The site on this cyanobacterial multi-sensor hybrid histidine kinase poses a mixed chemical problem. Acidic side chains lie among nonpolar ones on its helices and loops, so a binder must cover greasy surface while accommodating negative charge. All structures and binding effects here are computed, and none has been tested by experiment.

Target: MIQQISSQQPLRALVVDDDLDSVILMTTVLEIHGIDVTATMSAAQALQAISSLPHILIADLAMPFVDGFDLIRQVRNLPPNQGGEVPAIAVSAWVAVETQERAMNCGFQKFLAKPYPPSDLIDLVSQVTGWKVSEPEFAA

The starting minibinder, which meets the site with two helices, is the first incumbent, or best design so far: MSRRERAERFMRRLKKLLKRLLERLEKAKANKDKNPDDPSPPDRKVLSIIEMVILVLKELLEEREDD

Here is the predicted structure of the unmutated complex.
Amino acid sequence: MIQQISSQQPLRALVVDDDLDSVILMTTVLEIHGIDVTATMSAAQALQAISSLPHILIADLAMPFVDGFDLIRQVRNLPPNQGGEVPAIAVSAWVAVETQERAMNCGFQKFLAKPYPPSDLIDLVSQVTGWKVSEPEFAA
Amino acid sequence: MSRRERAERFMRRLKKLLKRLLERLEKAKANKDKNPDDPSPPDRKVLSIIEMVILVLKELLEEREDD
């Protein structure tokens, strides 16, 4: 059986943030652009969800216990067929150059500073995945 | 569902989220009032999320004005 991923299927994003309202907001922004979202609130939940092979991981860095740096290191230790090469964006409220560099060294492809306009998030998702992300569903 | 109905649902979700954030801010203020000699700033995470909601709304309002 041959599995094919088509650009006509919705892009599937795995979102990780320990703050419920942050998760709700990011889910809301992504979904208006036609992206299917799996929302998780801990690194442990995200590690379990990564086996569904999302097209992109979007993870907050500042999480308690297992933080976003720990999460991405564990993801990159997984085999590719278990999500080890998933494109990933780090999100953080503070943007010290050291934080951004550490995120890249741990395995993230891009860094997004909070607060961000929603178009910046969507642009980065397109850049990292190579997908052309649609306009919001209720816009012309 | 019509395009108008989808926009109205999305706006309701944002309004509900903003109400939740305002309640968090009120709780943070009430907790600071229990320590009157050490006023802390509001919860920065809550304010950052509110700022992002405002940015979402600004972009949506700008799109609607174009058509």

Does changing binder Met52 to Gln and Asp67 to Tyr improve predicted binding?

Result: No, it is about level, and the incumbent stays. On helix 2, Gln52 keeps methionine's contacts with target Leu25, Pro115 and Tyr116, losing Lys114 but hydrogen bonding to the Tyr116 backbone. The new bond may offset lost nonpolar contact. Tyr67, at the binder's tail, only grazes target Phe138.

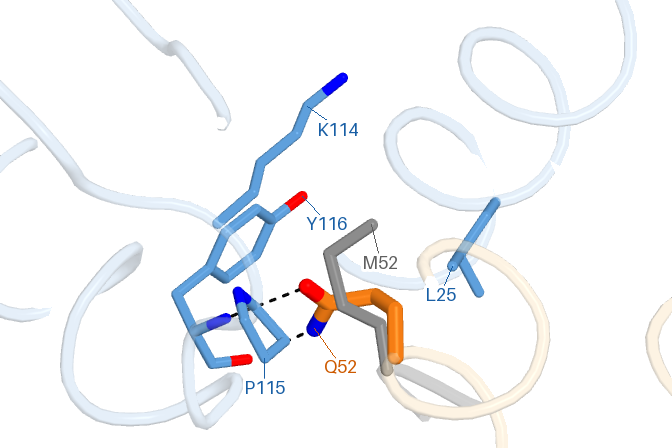
Met52 to Gln beside target Leu25, Lys114, Pro115 and Tyr116, with the old side chain gray, the new one orange and target residues blue. Throughout, dashed lines are the polar contacts of just the one model drawn; the text counts only contacts that most of the models share.

Could Phe10 to Ile with Glu59 to Trp cost the binder some grip?

Result: No, the predicted grip holds, and neither change is kept. On helix 1, Ile10 retains target Ile32 but loses Thr28 and Phe138. On helix 2, Trp59 gives up hydrogen bonds to target Ser119 and lies against Ile32, His33 and Pro118. Gains and losses may cancel.

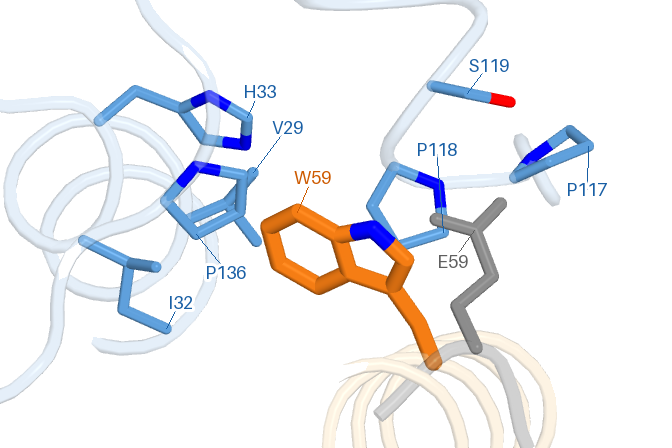
Glu59 to Trp near target Ile32, His33, Pro118 and Ser119.

Is a candidate with Arg13 to Lys, Leu14 to Gly and Leu17 to Gln a better binder than the incumbent?

Result: No, it is predicted to be far poorer and cannot be placed reliably on the target. In the incumbent, Arg13 forms a salt bridge with target Glu31, Leu14 skims Leu25 and Thr28, and Leu17 covers Asp21, Ile24 and Leu25. Glycine may destabilize helix 1 and glutamine may suit that largely nonpolar patch poorly, but the effects cannot be separated.

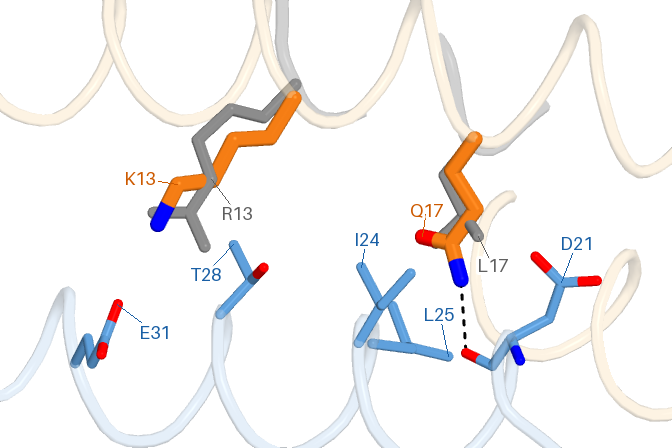
Leu17 to Gln and Arg13 to Lys, with target Asp21, Ile24, Leu25 and Glu31.

How should Ala7 to Tyr with Leu55 to Met be tagged: better, worse or tie?

Result: Better, by prediction, and both changes enter the incumbent. On helix 1, Tyr7 meets target Phe138 as alanine did, but offers it an aromatic ring. On helix 2, flexible Met55 shifts from target Tyr116 and Pro117 to Pro117 and Pro118. Either could improve the nonpolar fit.

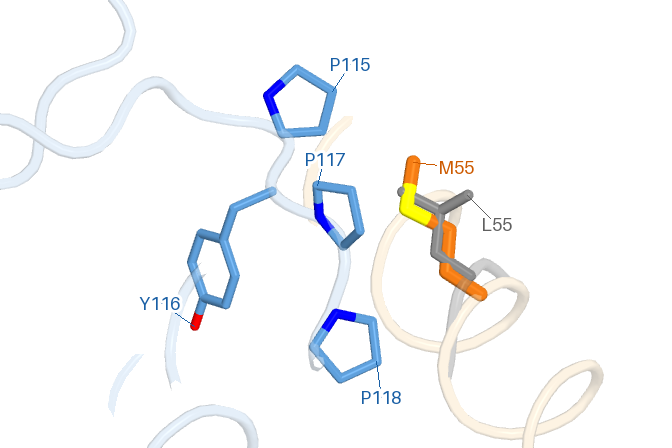
Leu55 to Met beside target Tyr116, Pro117 and Pro118.

What is the expected effect of Arg44 to Glu with Ile49 to Leu?

Result: Essentially none is expected, so the incumbent stands. Position 44 on helix 2 makes no lasting target contact with either charge. Leu49 settles against target Ser22, where isoleucine only brushed Asp19, Asp21, Ser22 and Leu25, apparently too small a difference to matter here.

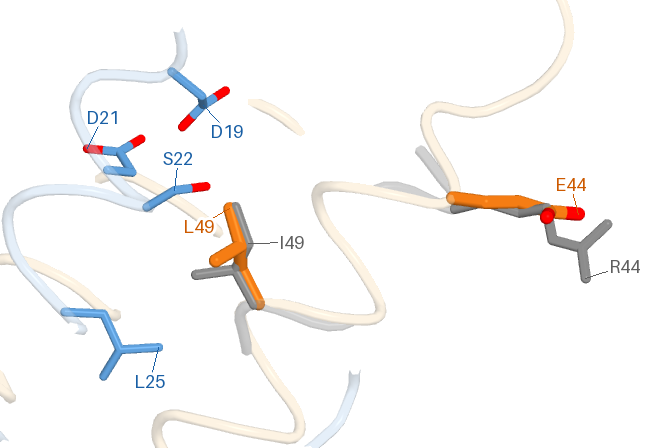
Ile49 to Leu and Arg44 to Glu, with target Asp19, Asp21, Ser22 and Leu25.

Does Arg20 to Thr with Met52 to Trp represent an improvement?

Result: No, a large predicted regression. Thr20, on helix 1, loses the salt bridge to target Asp21. Trp52 adds contact with target Ser22 and Lys114 and a hydrogen bond to the Tyr116 backbone, yet binder Leu17 comes away from target Ile24 and Leu25. The missing charge, the bulky ring or both may be responsible.

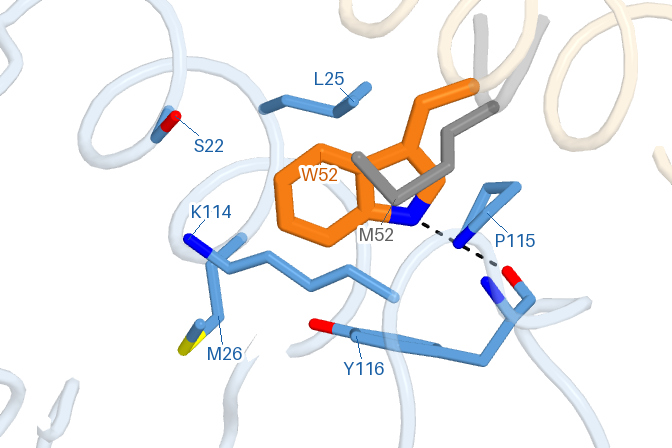
Met52 to Trp among target Ser22, Leu25, Lys114, Pro115 and Tyr116.

Could Leu17 to Glu with Leu60 to Ile loosen the binder's hold?

Result: Yes, the modelled hold loosens greatly. Glu17 loses target Leu25 and brings a negative charge close to Asp21, while Ile60 on helix 2 still touches target Phe138. Repulsion and lost nonpolar cover at position 17 are the likelier explanation.

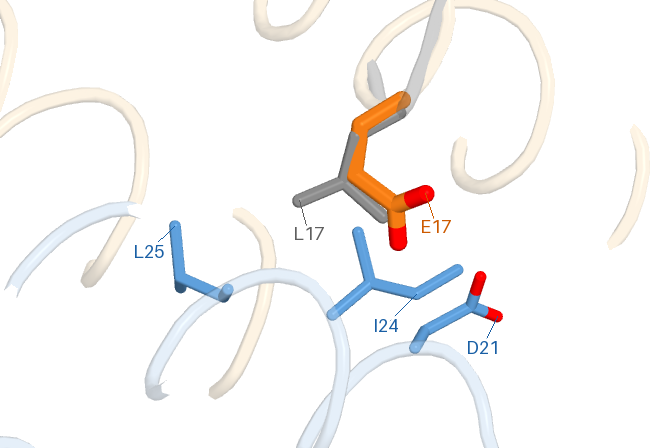
Leu17 to Glu beside target Asp21, Ile24 and Leu25.

Would Arg3 to Leu with Glu59 to Asp make a better binder?

Result: No, a poorer one is predicted. Early in helix 1, Arg3 hydrogen bonds to the backbone of target Glu137 and Ala139, which leucine's side chain cannot do. The shorter Asp59 hardly reaches target Pro118, where glutamate rested. Either loss could contribute.

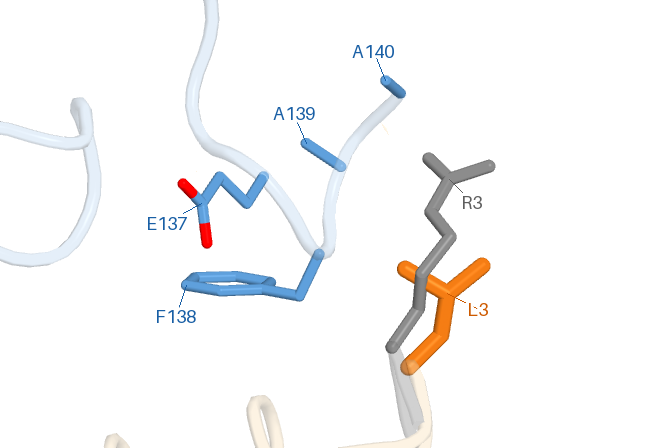
Arg3 to Leu beside target Glu137, Phe138 and Ala139.

Which tag fits Ile49 to Leu, Val56 to Ala and Glu59 to Tyr together: better, worse or tie?

Result: Better, as computed, and all three helix 2 changes are carried forward. Tyr59 keeps contact with target Pro118 and adds both packing and a hydrogen bond with His33. Ala56 draws back from Pro118, perhaps leaving room for the ring. Leu49 again meets target Ser22; its earlier tie suggests that the other changes matter more.

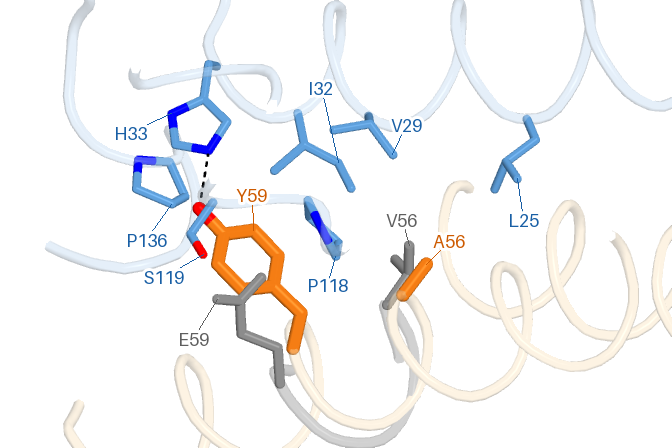
Glu59 to Tyr and Val56 to Ala near target Val29, His33 and Pro118.

What should be expected from Phe10 to His, Ala56 to Met and Arg64 to Lys?

Result: Diminished binding is expected. His10 keeps target Glu31 and Ile32 but loses Phe138, and Lys64 on helix 2 gives up a faint Phe138 contact. Met56 presses against target Val29, Ile32 and Pro118, while binder Tyr59 leaves Pro118. Crowding at position 56 is a plausible cause.

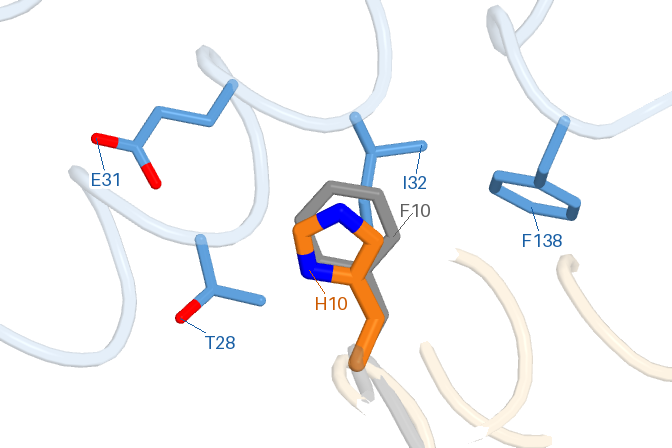
Phe10 to His near target Glu31, Ile32 and Phe138.

Is Arg6 to His with Glu63 to Trp an improvement?

Result: No, predicted binding is about the same, and the incumbent remains. His6 on helix 1 loses the salt bridge to target Glu137. Late in helix 2, Trp63 replaces a like-charge approach to target Glu135 with packing, and keeps Pro136 and Phe138. The effects may balance, or both may be minor.

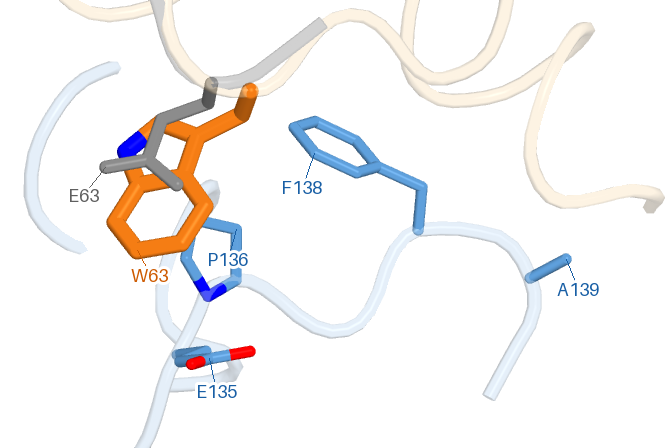
Glu63 to Trp beside target Glu135, Pro136 and Phe138.

Might Phe10 to Leu with Glu51 to Val weaken the grip?

Result: No, the computed grip is much as before, and the candidate is set aside. Leu10 trades target Phe138 for Thr28 while keeping Glu31 and Ile32. Val51 on helix 2 nearly loses target Pro115, suggesting that glutamate's contact there contributes little.

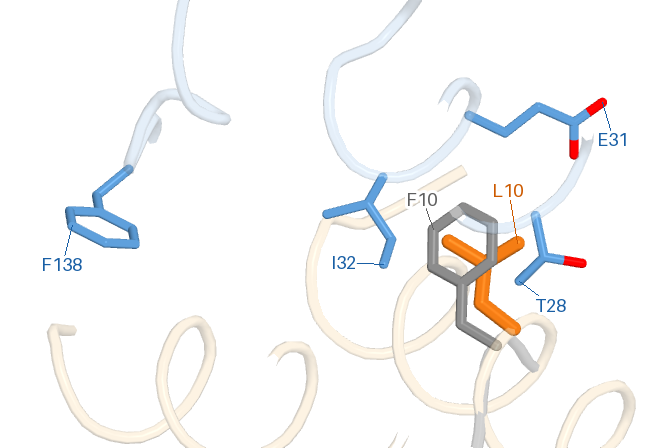
Phe10 to Leu near target Thr28, Glu31, Ile32 and Phe138.

Does a candidate with Tyr7 to Phe, Leu17 to Lys and Glu63 to Arg outdo the incumbent?

Result: No, it is the poorer binder in the prediction. Lys17 and Arg63 form salt bridges with target Asp21 and Glu135 respectively. However, Lys17 loses target Leu25, and positions 7 and 63 both lose Phe138. The new charge pairs apparently fail to repay the lost nonpolar contact.

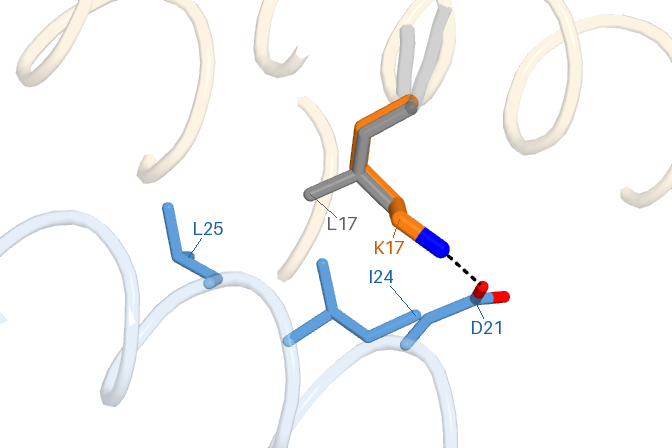
Leu17 to Lys beside target Asp21, Ile24 and Leu25.

Is Arg3 to Gln with Phe10 to Leu better, worse or a tie?

Result: A predicted tie, leaving the incumbent in place. Gln3 stays against target Glu137 and Phe138 but loses Ala140 and the hydrogen bond to its backbone. Leu10 here preserves phenylalanine's contacts with target Glu31, Ile32 and Phe138, so an aromatic ring seems unnecessary.

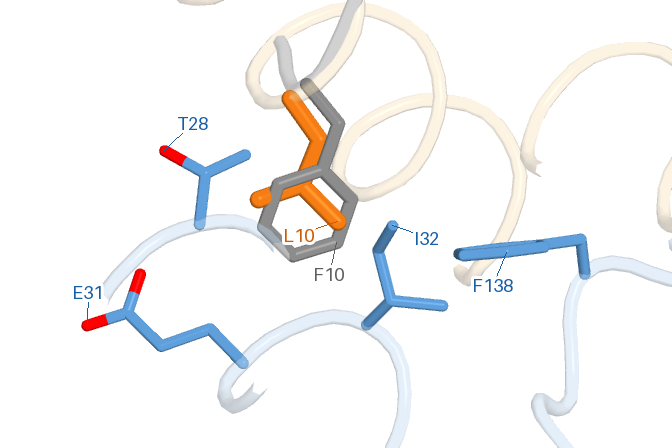
Phe10 to Leu with target Glu31, Ile32 and Phe138.

How are Leu14 to Phe and Leu60 to Arg expected to affect binding?

Result: They are expected to diminish it sharply. Phe14 touches target Thr28 as leucine did. Arg60 keeps target Phe138 but loses Ile32, and binder Tyr59 parts from target His33. A charge in this nonpolar spot may be disruptive, though the extra bulk at position 14 could also contribute.

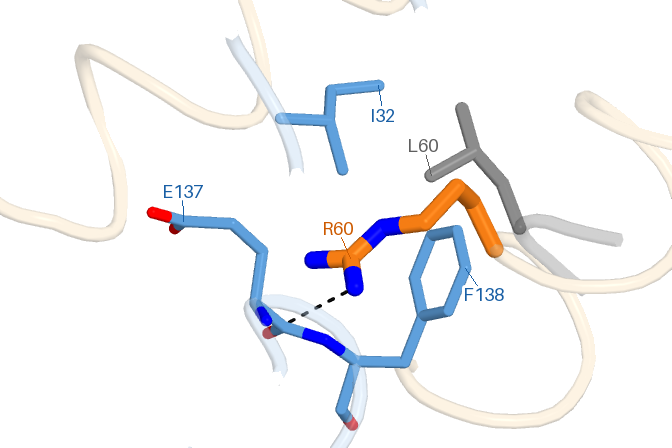
Leu60 to Arg near target Ile32, Glu137 and Phe138.

Do Met1 to Pro, Arg3 to Gln and Lys16 to Arg improve on the incumbent?

Result: No, modelled binding is neither better nor worse, and none is kept. Position 1 at the binder's tip and position 16 on helix 1 have no stable target contact before or after. Gln3 retains only target Phe138, again suggesting that arginine's backbone hydrogen bond is dispensable.

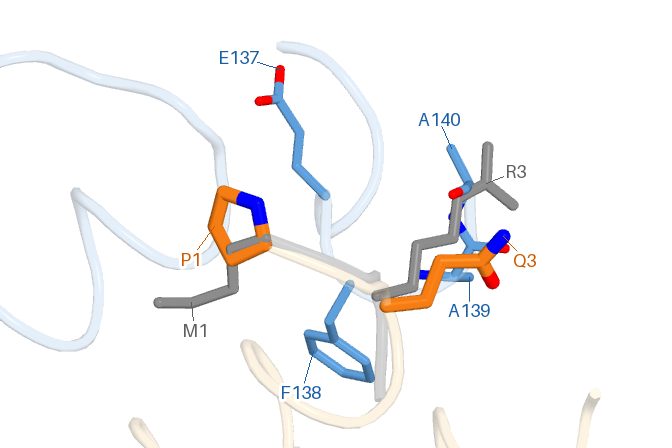
Arg3 to Gln and Met1 to Pro, with target Glu137, Phe138 and Ala140.

Could Arg6 to Tyr, Leu17 to Phe and Arg24 to Lys cost the binder its hold?

Result: Yes, the predicted loss is large, and the bound arrangement becomes uncertain. In the incumbent, Arg6 pairs with target Glu137, and Arg24 on helix 1 bridges Asp19 and Asp21. Phenylalanine may fit poorly in Leu17's place over target Ile24 and Leu25, or lysine may fail to span the aspartates, but no reliable contacts are available to decide.

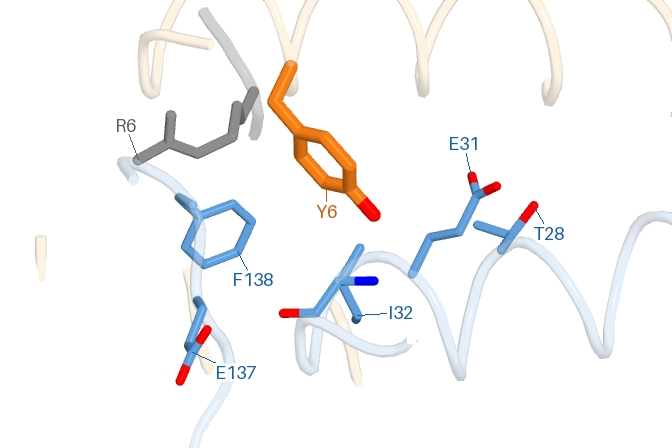
Arg6 to Tyr near target Glu137 and Phe138.

Would Arg6 to Ala, Tyr7 to Arg and Phe10 to Ala give a better binder?

Result: No, the two are predicted to be on par, and the incumbent is retained. The salt bridge from position 6 to target Glu137 disappears, positions 7 and 10 lose Phe138, and Ala10 keeps only Ile32. The contacts do not explain this tolerance, which cautions against crediting Tyr7 for the earlier gain.

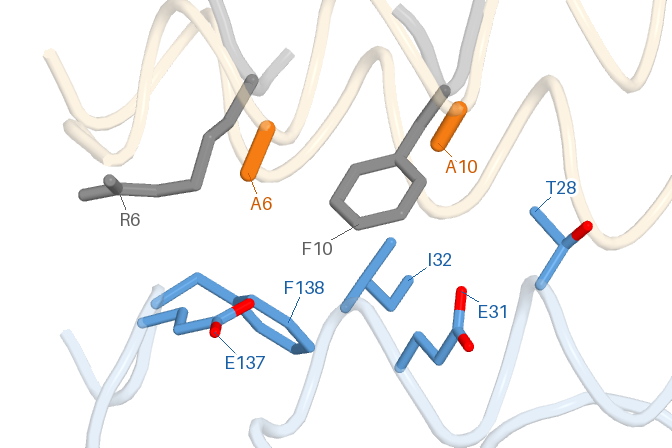
Phe10 to Ala and Arg6 to Ala near target Ile32, Glu137 and Phe138.

The best design carries Ala7 to Tyr, Ile49 to Leu, Leu55 to Met, Val56 to Ala and Glu59 to Tyr. Its modelled interface is confident, and it is predicted to bind far better than the start: MSRRERYERFMRRLKKLLKRLLERLEKAKANKDKNPDDPSPPDRKVLSLIEMVIMALKYLLEEREDD

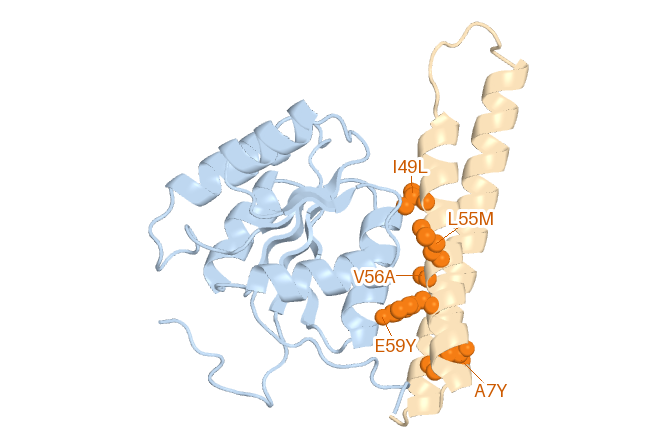
The final complex, with the target pale blue, the binder pale orange and side chains that differ from the start as orange spheres.

The predictions favor nonpolar cover flanked by positive charge, though grouped changes make individual credit uncertain. On helix 1, they favor Leu17 over target Ile24 and Leu25, since every candidate replacing it fares worse, with Arg20 and Arg24 facing target Asp21 and Asp19, and Arg13 facing Glu31. On helix 2, they favor Met52 and Met55 along the target's Pro115 to Pro117 stretch, a small residue at 56, Tyr59 against target His33 and Pro118, and Leu60 against Ile32 and Phe138. Binder positions 3, 6, 7 and 10 accept some variation. The computed results argue against charge at 17 or 60, bulk at 52 or 56, and giving up nonpolar contact to gain a salt bridge.